Student: Which surface of the target does the binder cover?

Tutor: A stretch of beta strands and neighbouring loops on a [ribosomal protein bS18]-alanine N-acetyltransferase from Endozoicomonadaceae, mixing greasy, aromatic and charged side chains. The structures and all effects on binding are computational predictions, not measurements.

Student: The target is: MLSFRDMTEQDLPCVTQLETEASEHPWKARHFEDSLGKSGYICCIASLNEQHVGHGVLMTVADEAHLLIITISKSCQGKGYGKQLLQHLVMQARQNADTLFLEVRESNVSAFNLYLNEGLGEIGRRKNYYPANEHHASEDAIVMALDLSV

The starting minibinder is: MTAREKSYRSFQAFLEVFPDLDEEATEIAREIFEEWLETSPDPLSFSDLRYLVSERTGFDFYYPQ

Folding the sequences together gives this model.
Amino acid sequence: MLSFRDMTEQDLPCVTQLETEASEHPWKARHFEDSLGKSGYICCIASLNEQHVGHGVLMTVADEAHLLIITISKSCQGKGYGKQLLQHLVMQARQNADTLFLEVRESNVSAFNLYLNEGLGEIGRRKNYYPANEHHASEDAIVMALDLSV
Amino acid sequence: MTAREKSYRSFQAFLEVFPDLDEEATEIAREIFEEWLETSPDPLSFSDLRYLVSERTGFDFYYPQ
Repeated sequence: MLSFRDMTEQDLPCVTQLETEASEHPWKARHFEDSLGKSGYICCIASLNEQHVGHGVLMTVADEAHLLIITISKSCQGKGYGKQLLQHLVMQARQNADTLFLEVRESNVSAFNLYLNEGLGEIGRRKNYYPANEHHASEDAIVMALDLSV
Repeated sequence: MTAREKSYRSFQAFLEVFPDLDEEATEIAREIFEEWLETSPDPLSFSDLRYLVSERTGFDFYYPQ
């Protein structure tokens, strides 16, 4: 249903616009630029009929994979595309890792539920992991993991 | 790979992912790694090392969701 391809620098305007529109805590262009230049990073564009639906960044290191961000455009949310993108990124992680990890904001209930439904389990919480800023108080993270070796 | 070998790989990976870490934070990471080898039969994962160093130093080592 969705198609997937590698993100490039030419995608950054669309990626950052989608982030600003879809996320309460958007990554900035610099974060994507840094990810594109680093070994072990997989930066992915998800499309439907050439329309940019979402994107994600996976970092592989040692025998671990870390899902750093997954974002679906606001107009495409609630249609199962987050699941499809997550499943694609998990498939990529299996190539190089035994375990997938992520952190998610306590308040991000929809992402937390997506991860639970896709087989990730909560393994801990980190107090005040997300720092306060001008717009938001500090917030705890839920740490989640998926065993990829079984 | 043994637990000890996995732990060494995690420590090396941590230094490679964060090459601009200052000397104090690098020493803290090494201390955590060495203490883990002495006190735990389980492998030290990259995730564990990153968390323990973050907790002790207050550094944010990457941009999670």

How do they meet?

Tutor: The binder's first helix lies against target Val61 and Ala62. Its third helix faces target Glu64, His66, Glu103 and Arg126, and its tail reaches target Trp27 and Tyr129. Each trial is compared with the parent, the best design so far.

Student: What do Asp60Gln and Tyr62Arg do together?

Tutor: The design is predicted to bind better and becomes the parent. In the binder's tail, Asp60 has no stable partner, whereas Gln60 rests on target Tyr129. Position 62 leaves target Leu68 for Tyr129 and Pro131, where arginine's long chain can lie along the rings. The binder also shifts, so credit is hard to divide.

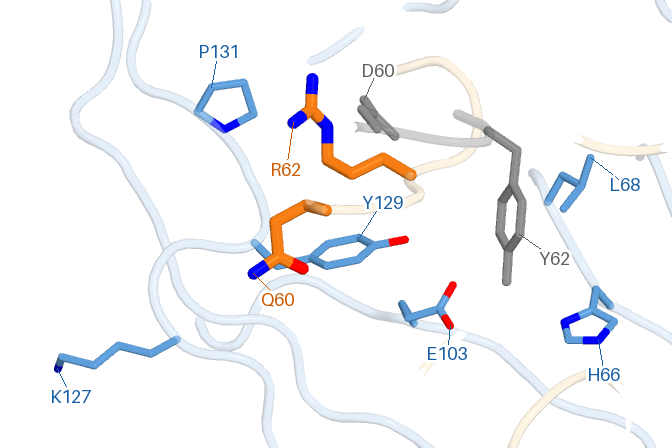
Asp60Gln and Tyr62Arg near target Leu68, Tyr129 and Pro131, with old side chains gray, new ones orange and target residues blue. Here and below, any dashes link polar atoms that lie close in one sampled model; the description keeps to bonds found in a majority of the models.

Student: And Arg62Ser with Gln65Tyr?

Tutor: That is expected to be a much weaker binder. Serine keeps target Tyr129 but misses Pro131. At the binder's tip, Gln65 hydrogen-bonds to target Trp27, while tyrosine only grazes target His31. Either loss could matter.

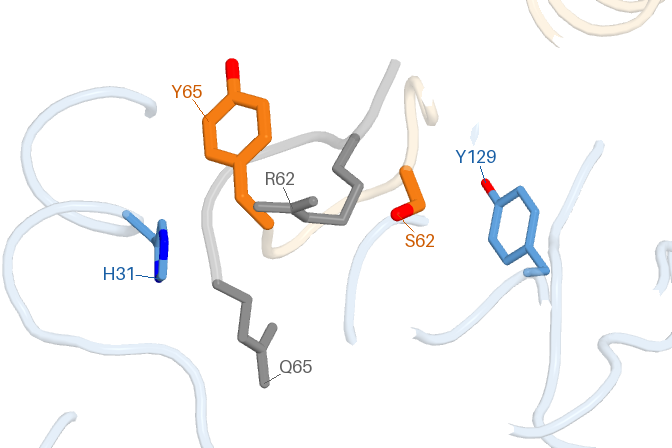
Arg62Ser and Gln65Tyr with target His31 and Tyr129.

Student: What about Gln65Pro?

Tutor: It is predicted to be helpful, and is carried forward. Proline gives up target Trp27 and finds no lasting partner, so its own contacts don't explain this. Elsewhere, binder Tyr51 gains a hydrogen bond to target Glu103 and contact with Val143. A stiffer tail may seat the binder differently.

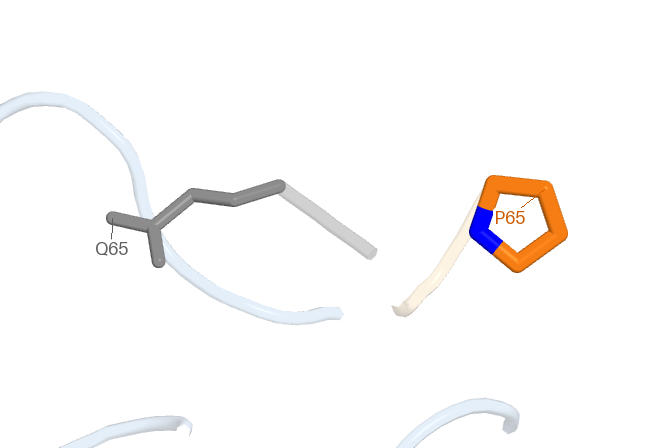
Gln65Pro, with no target residue close enough to draw.

Student: How does Ala13Val with Gln60Tyr fare?

Tutor: It underperforms badly in silico. Val13, in the first helix, presses more fully on target Val61. Tyr60 keeps target Tyr129 and adds Asn128 and a hydrogen bond to Lys127's backbone. However, binder Phe46 and Tyr63 lose contacts, so added bulk may unsettle the fit elsewhere.

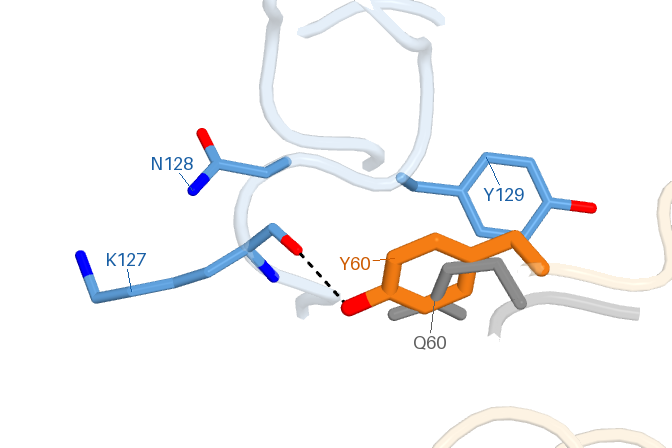
Gln60Tyr beside target Lys127, Asn128 and Tyr129.

Student: And Tyr51Ile, in the third helix?

Tutor: It is predicted to bind worse. Tyrosine lies against target Arg126 and Val143 and hydrogen-bonds to Glu103. Isoleucine, shorter and without a hydroxyl, only brushes Arg126, which suggests hydrophobicity alone is not enough here.

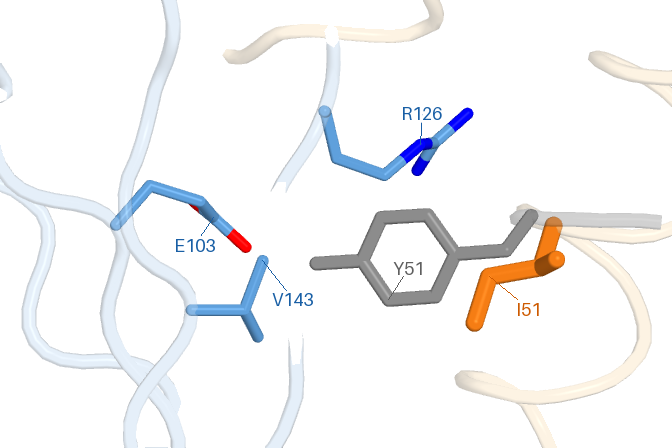
Tyr51Ile with target Glu103, Arg126 and Val143.

Student: What if Arg62Tyr restores the original residue?

Tutor: That is predicted to be very harmful. Tyrosine touches target Tyr129 but not Pro131, and the binder shifts, losing hydrogen bonds to target Glu64 and Glu103. This single substitution shows that the predictions favor Arg62 in this parent.

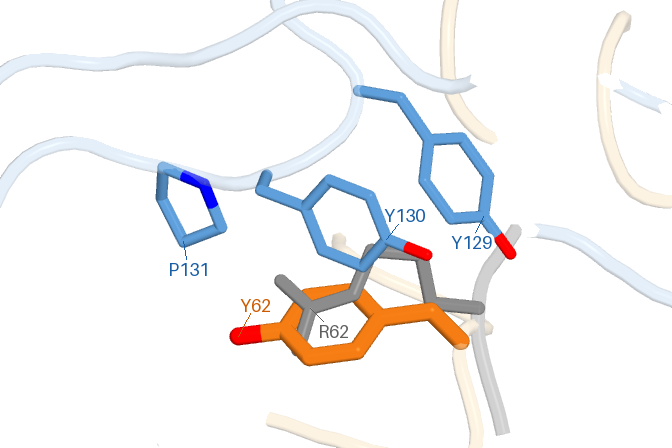
Arg62Tyr near target Tyr129, Tyr130 and Pro131.

Student: What comes of Ser45Leu with Tyr63Gln?

Tutor: The pair is expected to be a far weaker binder. Position 45, just before the third helix, hardly meets target Glu64 either way. Binder Tyr63 contacts target Lys38, Tyr41 and Leu68, whereas glutamine turns to Tyr129 and Tyr130 as the pose moves. Losing a nonpolar contact on Leu68 is a plausible cause, though it isn't isolated.

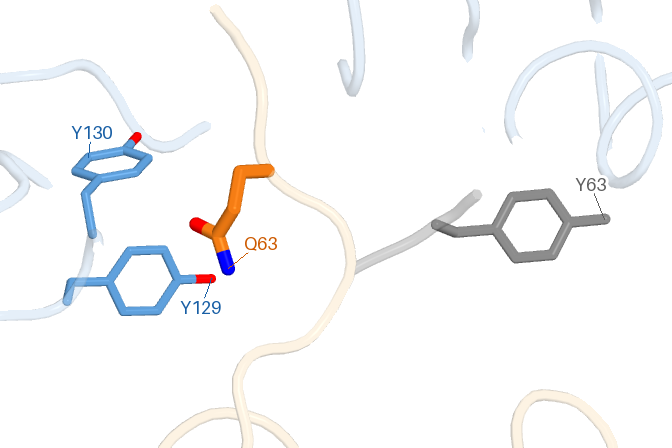
Tyr63Gln beside target Tyr129 and Tyr130.

Student: And Arg62Thr?

Tutor: It underperforms in silico. Like serine and tyrosine, threonine keeps target Tyr129 and loses Pro131. A long, flexible side chain seems to span this loop best.

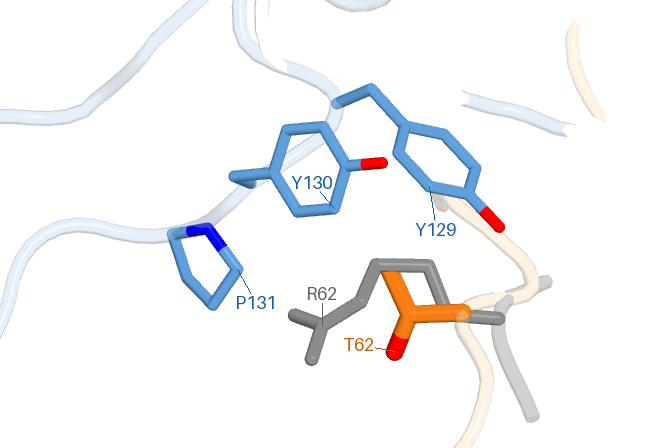
Arg62Thr with target Tyr129, Tyr130 and Pro131.

Student: How about Arg9Leu with Tyr51Ala?

Tutor: The design is predicted to bind much worse. In the first helix, leucine still touches target Ala62 but cannot make Arg9's salt bridge to target Asp63. Ala51 loses target Glu103 and Val143 and scarcely reaches Arg126. Both losses may contribute.

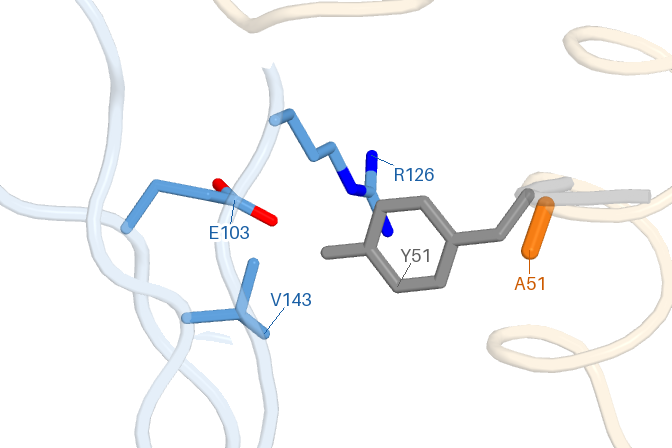
Tyr51Ala with target Glu103, Arg126 and Val143.

Student: What does Phe46Thr do?

Tutor: It is predicted to be strongly harmful. In the third helix, Phe46 spreads across target Met59, Val61, Glu64 and His66. Threonine hydrogen-bonds to the last two but leaves the greasy pair, and binder Ser47 loses its bonds to Glu64 as the pose shifts. Polar bonds apparently cannot replace the ring's broad coverage.

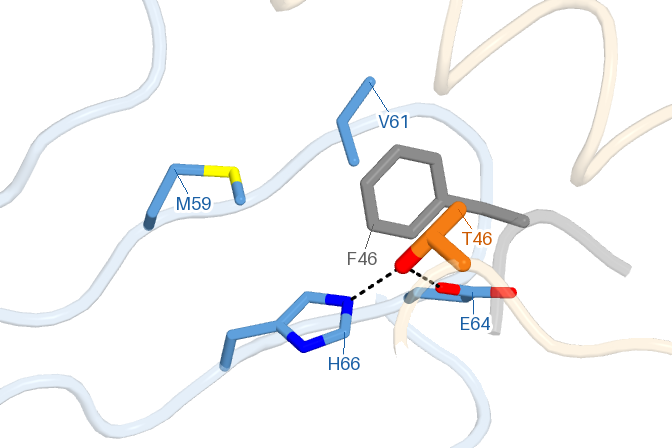
Phe46Thr against target Met59, Val61, Glu64 and His66.

Student: And Arg9Tyr?

Tutor: It underperforms severely in silico. Arginine touches target Ala62 and pairs with Asp63, a charge pairing tyrosine cannot offer. The variant has no reliable placement, so its contacts can't be read.

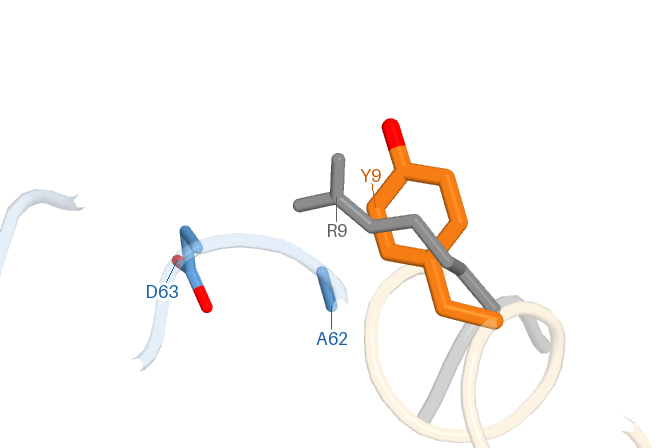
Arg9Tyr near target Ala62 and Asp63.

Student: What about Phe46Ile?

Tutor: That is expected to be a much weaker binder, and its position on the target is uncertain. Isoleucine is greasy too, so I infer that the patch around target Val61 and His66 needs the size or flatness of a ring.

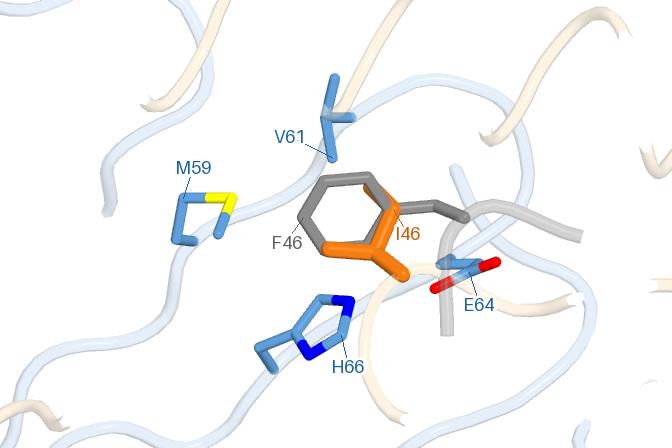
Phe46Ile with target Met59, Val61, Glu64 and His66.

Student: How does Pro64Thr turn out?

Tutor: It outperforms the parent in silico and replaces it. Binder Pro64 sits on target Trp27 and His31, while threonine only skims Trp27. But binder Pro65 now takes over His31, and binder Tyr63 moves from target Lys38 and Tyr41 to Met59 and His66. Removing one proline may let the tail settle.

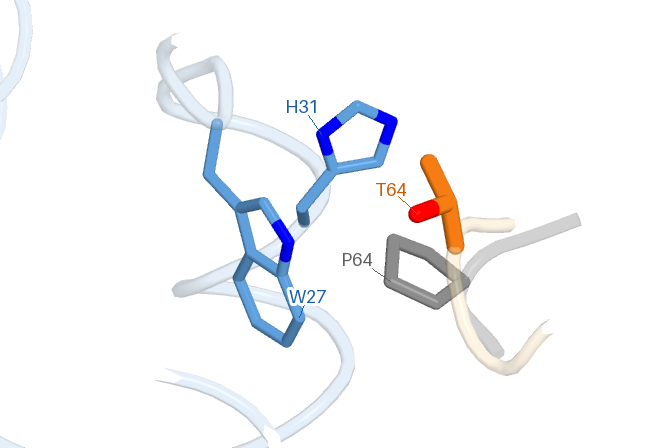
Pro64Thr near target Trp27 and His31.

Student: And Arg9His with Tyr51Lys?

Tutor: The pair is predicted to bind worse. Histidine keeps target Ala62 without the salt bridge to Asp63. Lysine loses most of tyrosine's contact with target Arg126, perhaps because like charges repel. Their effects can't be separated.

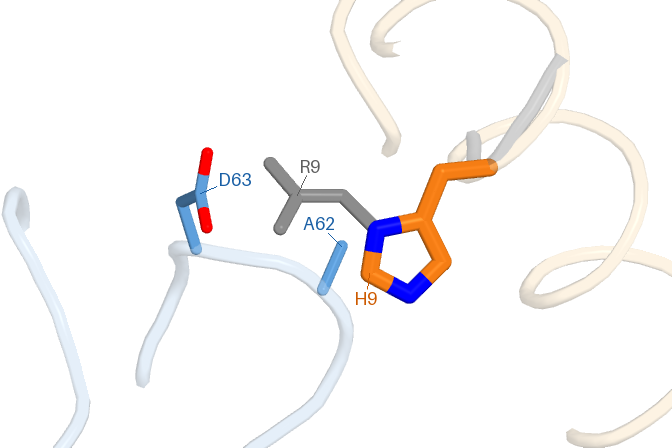
Arg9His beside target Ala62 and Asp63.

Student: What happens with Tyr63Leu?

Tutor: It is expected to be a stronger binder and becomes the parent. Leucine keeps target Met59, His66 and Leu68, shedding the hydrogen bond to His66. Binder Thr64 gains target Leu68, and Pro65 gains Trp27. A compact nonpolar side chain seems to suit this patch and leave room for its neighbours. Meanwhile, binder Arg9 trades its salt bridge for a hydrogen bond to target Ala62's backbone.

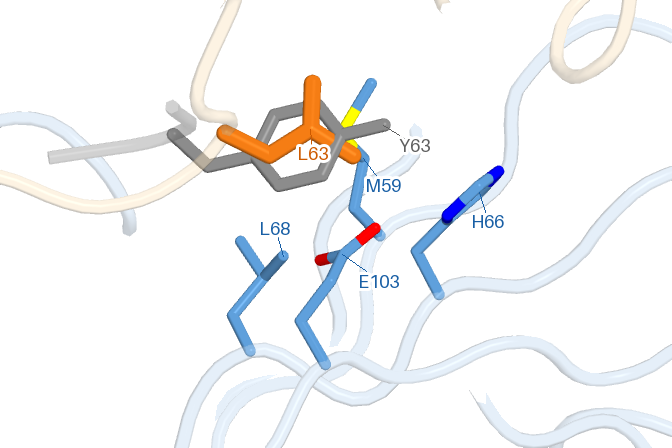
Tyr63Leu with target Met59, His66, Leu68 and Glu103.

Student: And Arg9Ile?

Tutor: It is predicted to be very harmful, and no dependable pose emerges. Isoleucine's side chain cannot make that bond to target Ala62. Since tyrosine also fares poorly, arginine's reach and charged, hydrogen-bonding tip probably matter.

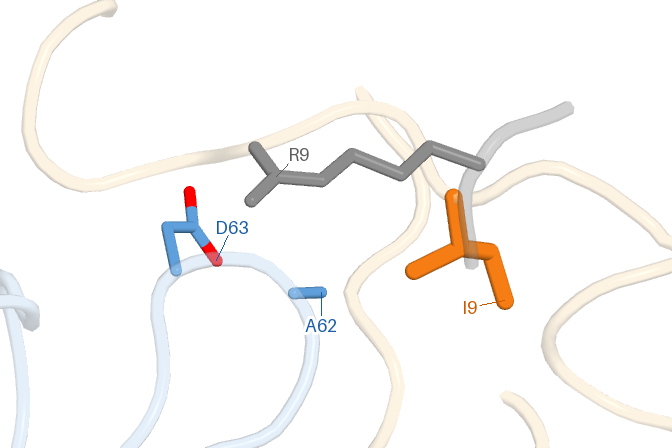
Arg9Ile, laid onto the parent's pose, near target Ala62 and Asp63.

Student: What about Phe46Thr with Tyr51Asp?

Tutor: It underperforms in silico. Thr46 holds target Glu64 but loses Val61 and His66. Asp51 swaps tyrosine's contacts, including target Glu103 and Val143, for a salt bridge to Arg126. That may soften the loss, which is smaller than with Phe46Thr alone, but the parents differ.

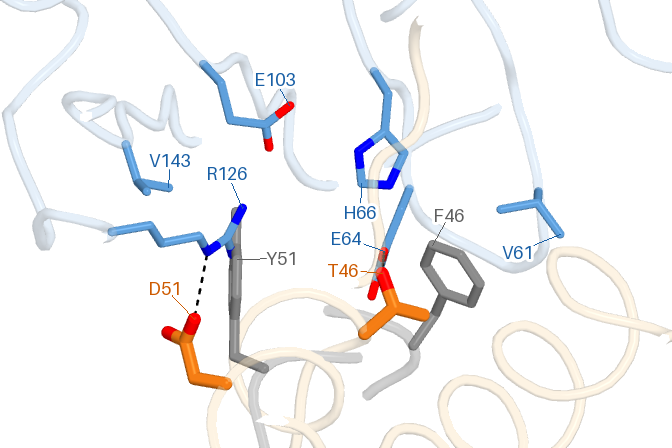
Phe46Thr and Tyr51Asp with target Val61, Glu64, His66, Glu103, Arg126 and Val143.

Student: How do Val17Ala and Arg50Lys fare?

Tutor: Together they are predicted to bind far worse. In the first helix, alanine loses valine's contact with target Met59. In the third, lysine keeps Arg50's salt bridge to target Glu103 but not its hydrogen bond to Tyr129. Either could be responsible.

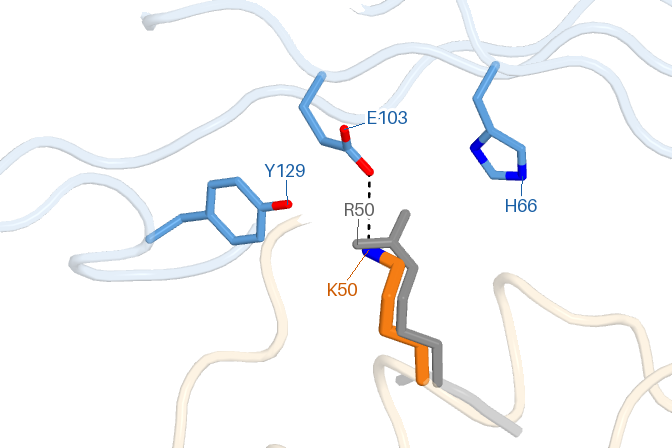
Arg50Lys near target His66, Glu103 and Tyr129.

Student: And Arg50Tyr?

Tutor: That is expected to be a much weaker binder. Tyrosine keeps the bond to target Tyr129 but loses the Glu103 salt bridge, and binder Gln60 lets go of target Lys127 and Tyr129. Arginine's branched, charged tip seems valuable because it serves both partners.

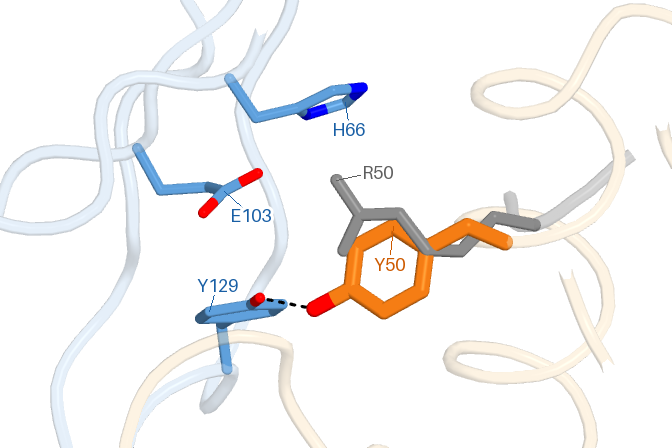
Arg50Tyr with target His66, Glu103 and Tyr129.

Student: Which design is best overall?

Tutor: The one carrying Asp60Gln, Tyr62Arg, Tyr63Leu, Pro64Thr and Gln65Pro, all in the tail. It is predicted to bind far better than the start, with a confidently modelled interface.

Its sequence is: MTAREKSYRSFQAFLEVFPDLDEEATEIAREIFEEWLETSPDPLSFSDLRYLVSERTGFQFRLTP

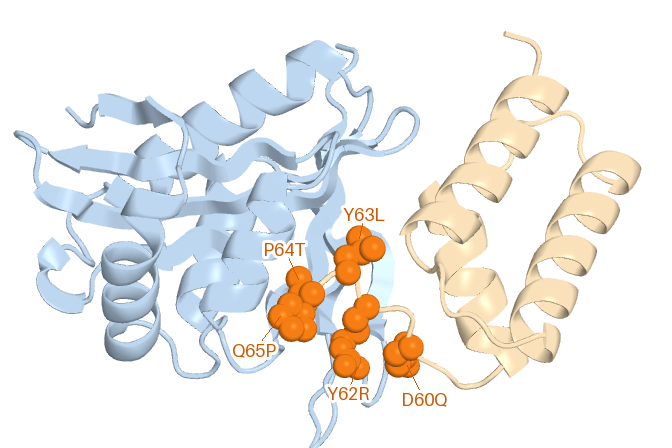
The final complex, with the target pale blue, the binder pale orange and side chains that differ from the start as orange spheres.

Student: So what does this target want from a binder?

Tutor: On the helices, the predictions favor Phe46's ring over target Val61 and His66, with Ser47 bonding to Glu64. They favor Arg50 linking target Glu103 and Tyr129, Tyr51 reaching Glu103, Arg126 and Val143, and Arg9 beside Ala62 and Asp63.

In the tail, they favor a long Arg62 across target Tyr129 and Pro131, a compact, greasy Leu63 on Met59, His66 and Leu68, and Thr64 and Pro65 by Trp27. Gln60 and Val17 also make contact, but neither is changed on its own.

They disfavor replacing those arginines, shrinking the aromatics at binder positions 46 and 51, and gaining local contacts at the expense of the surrounding fit.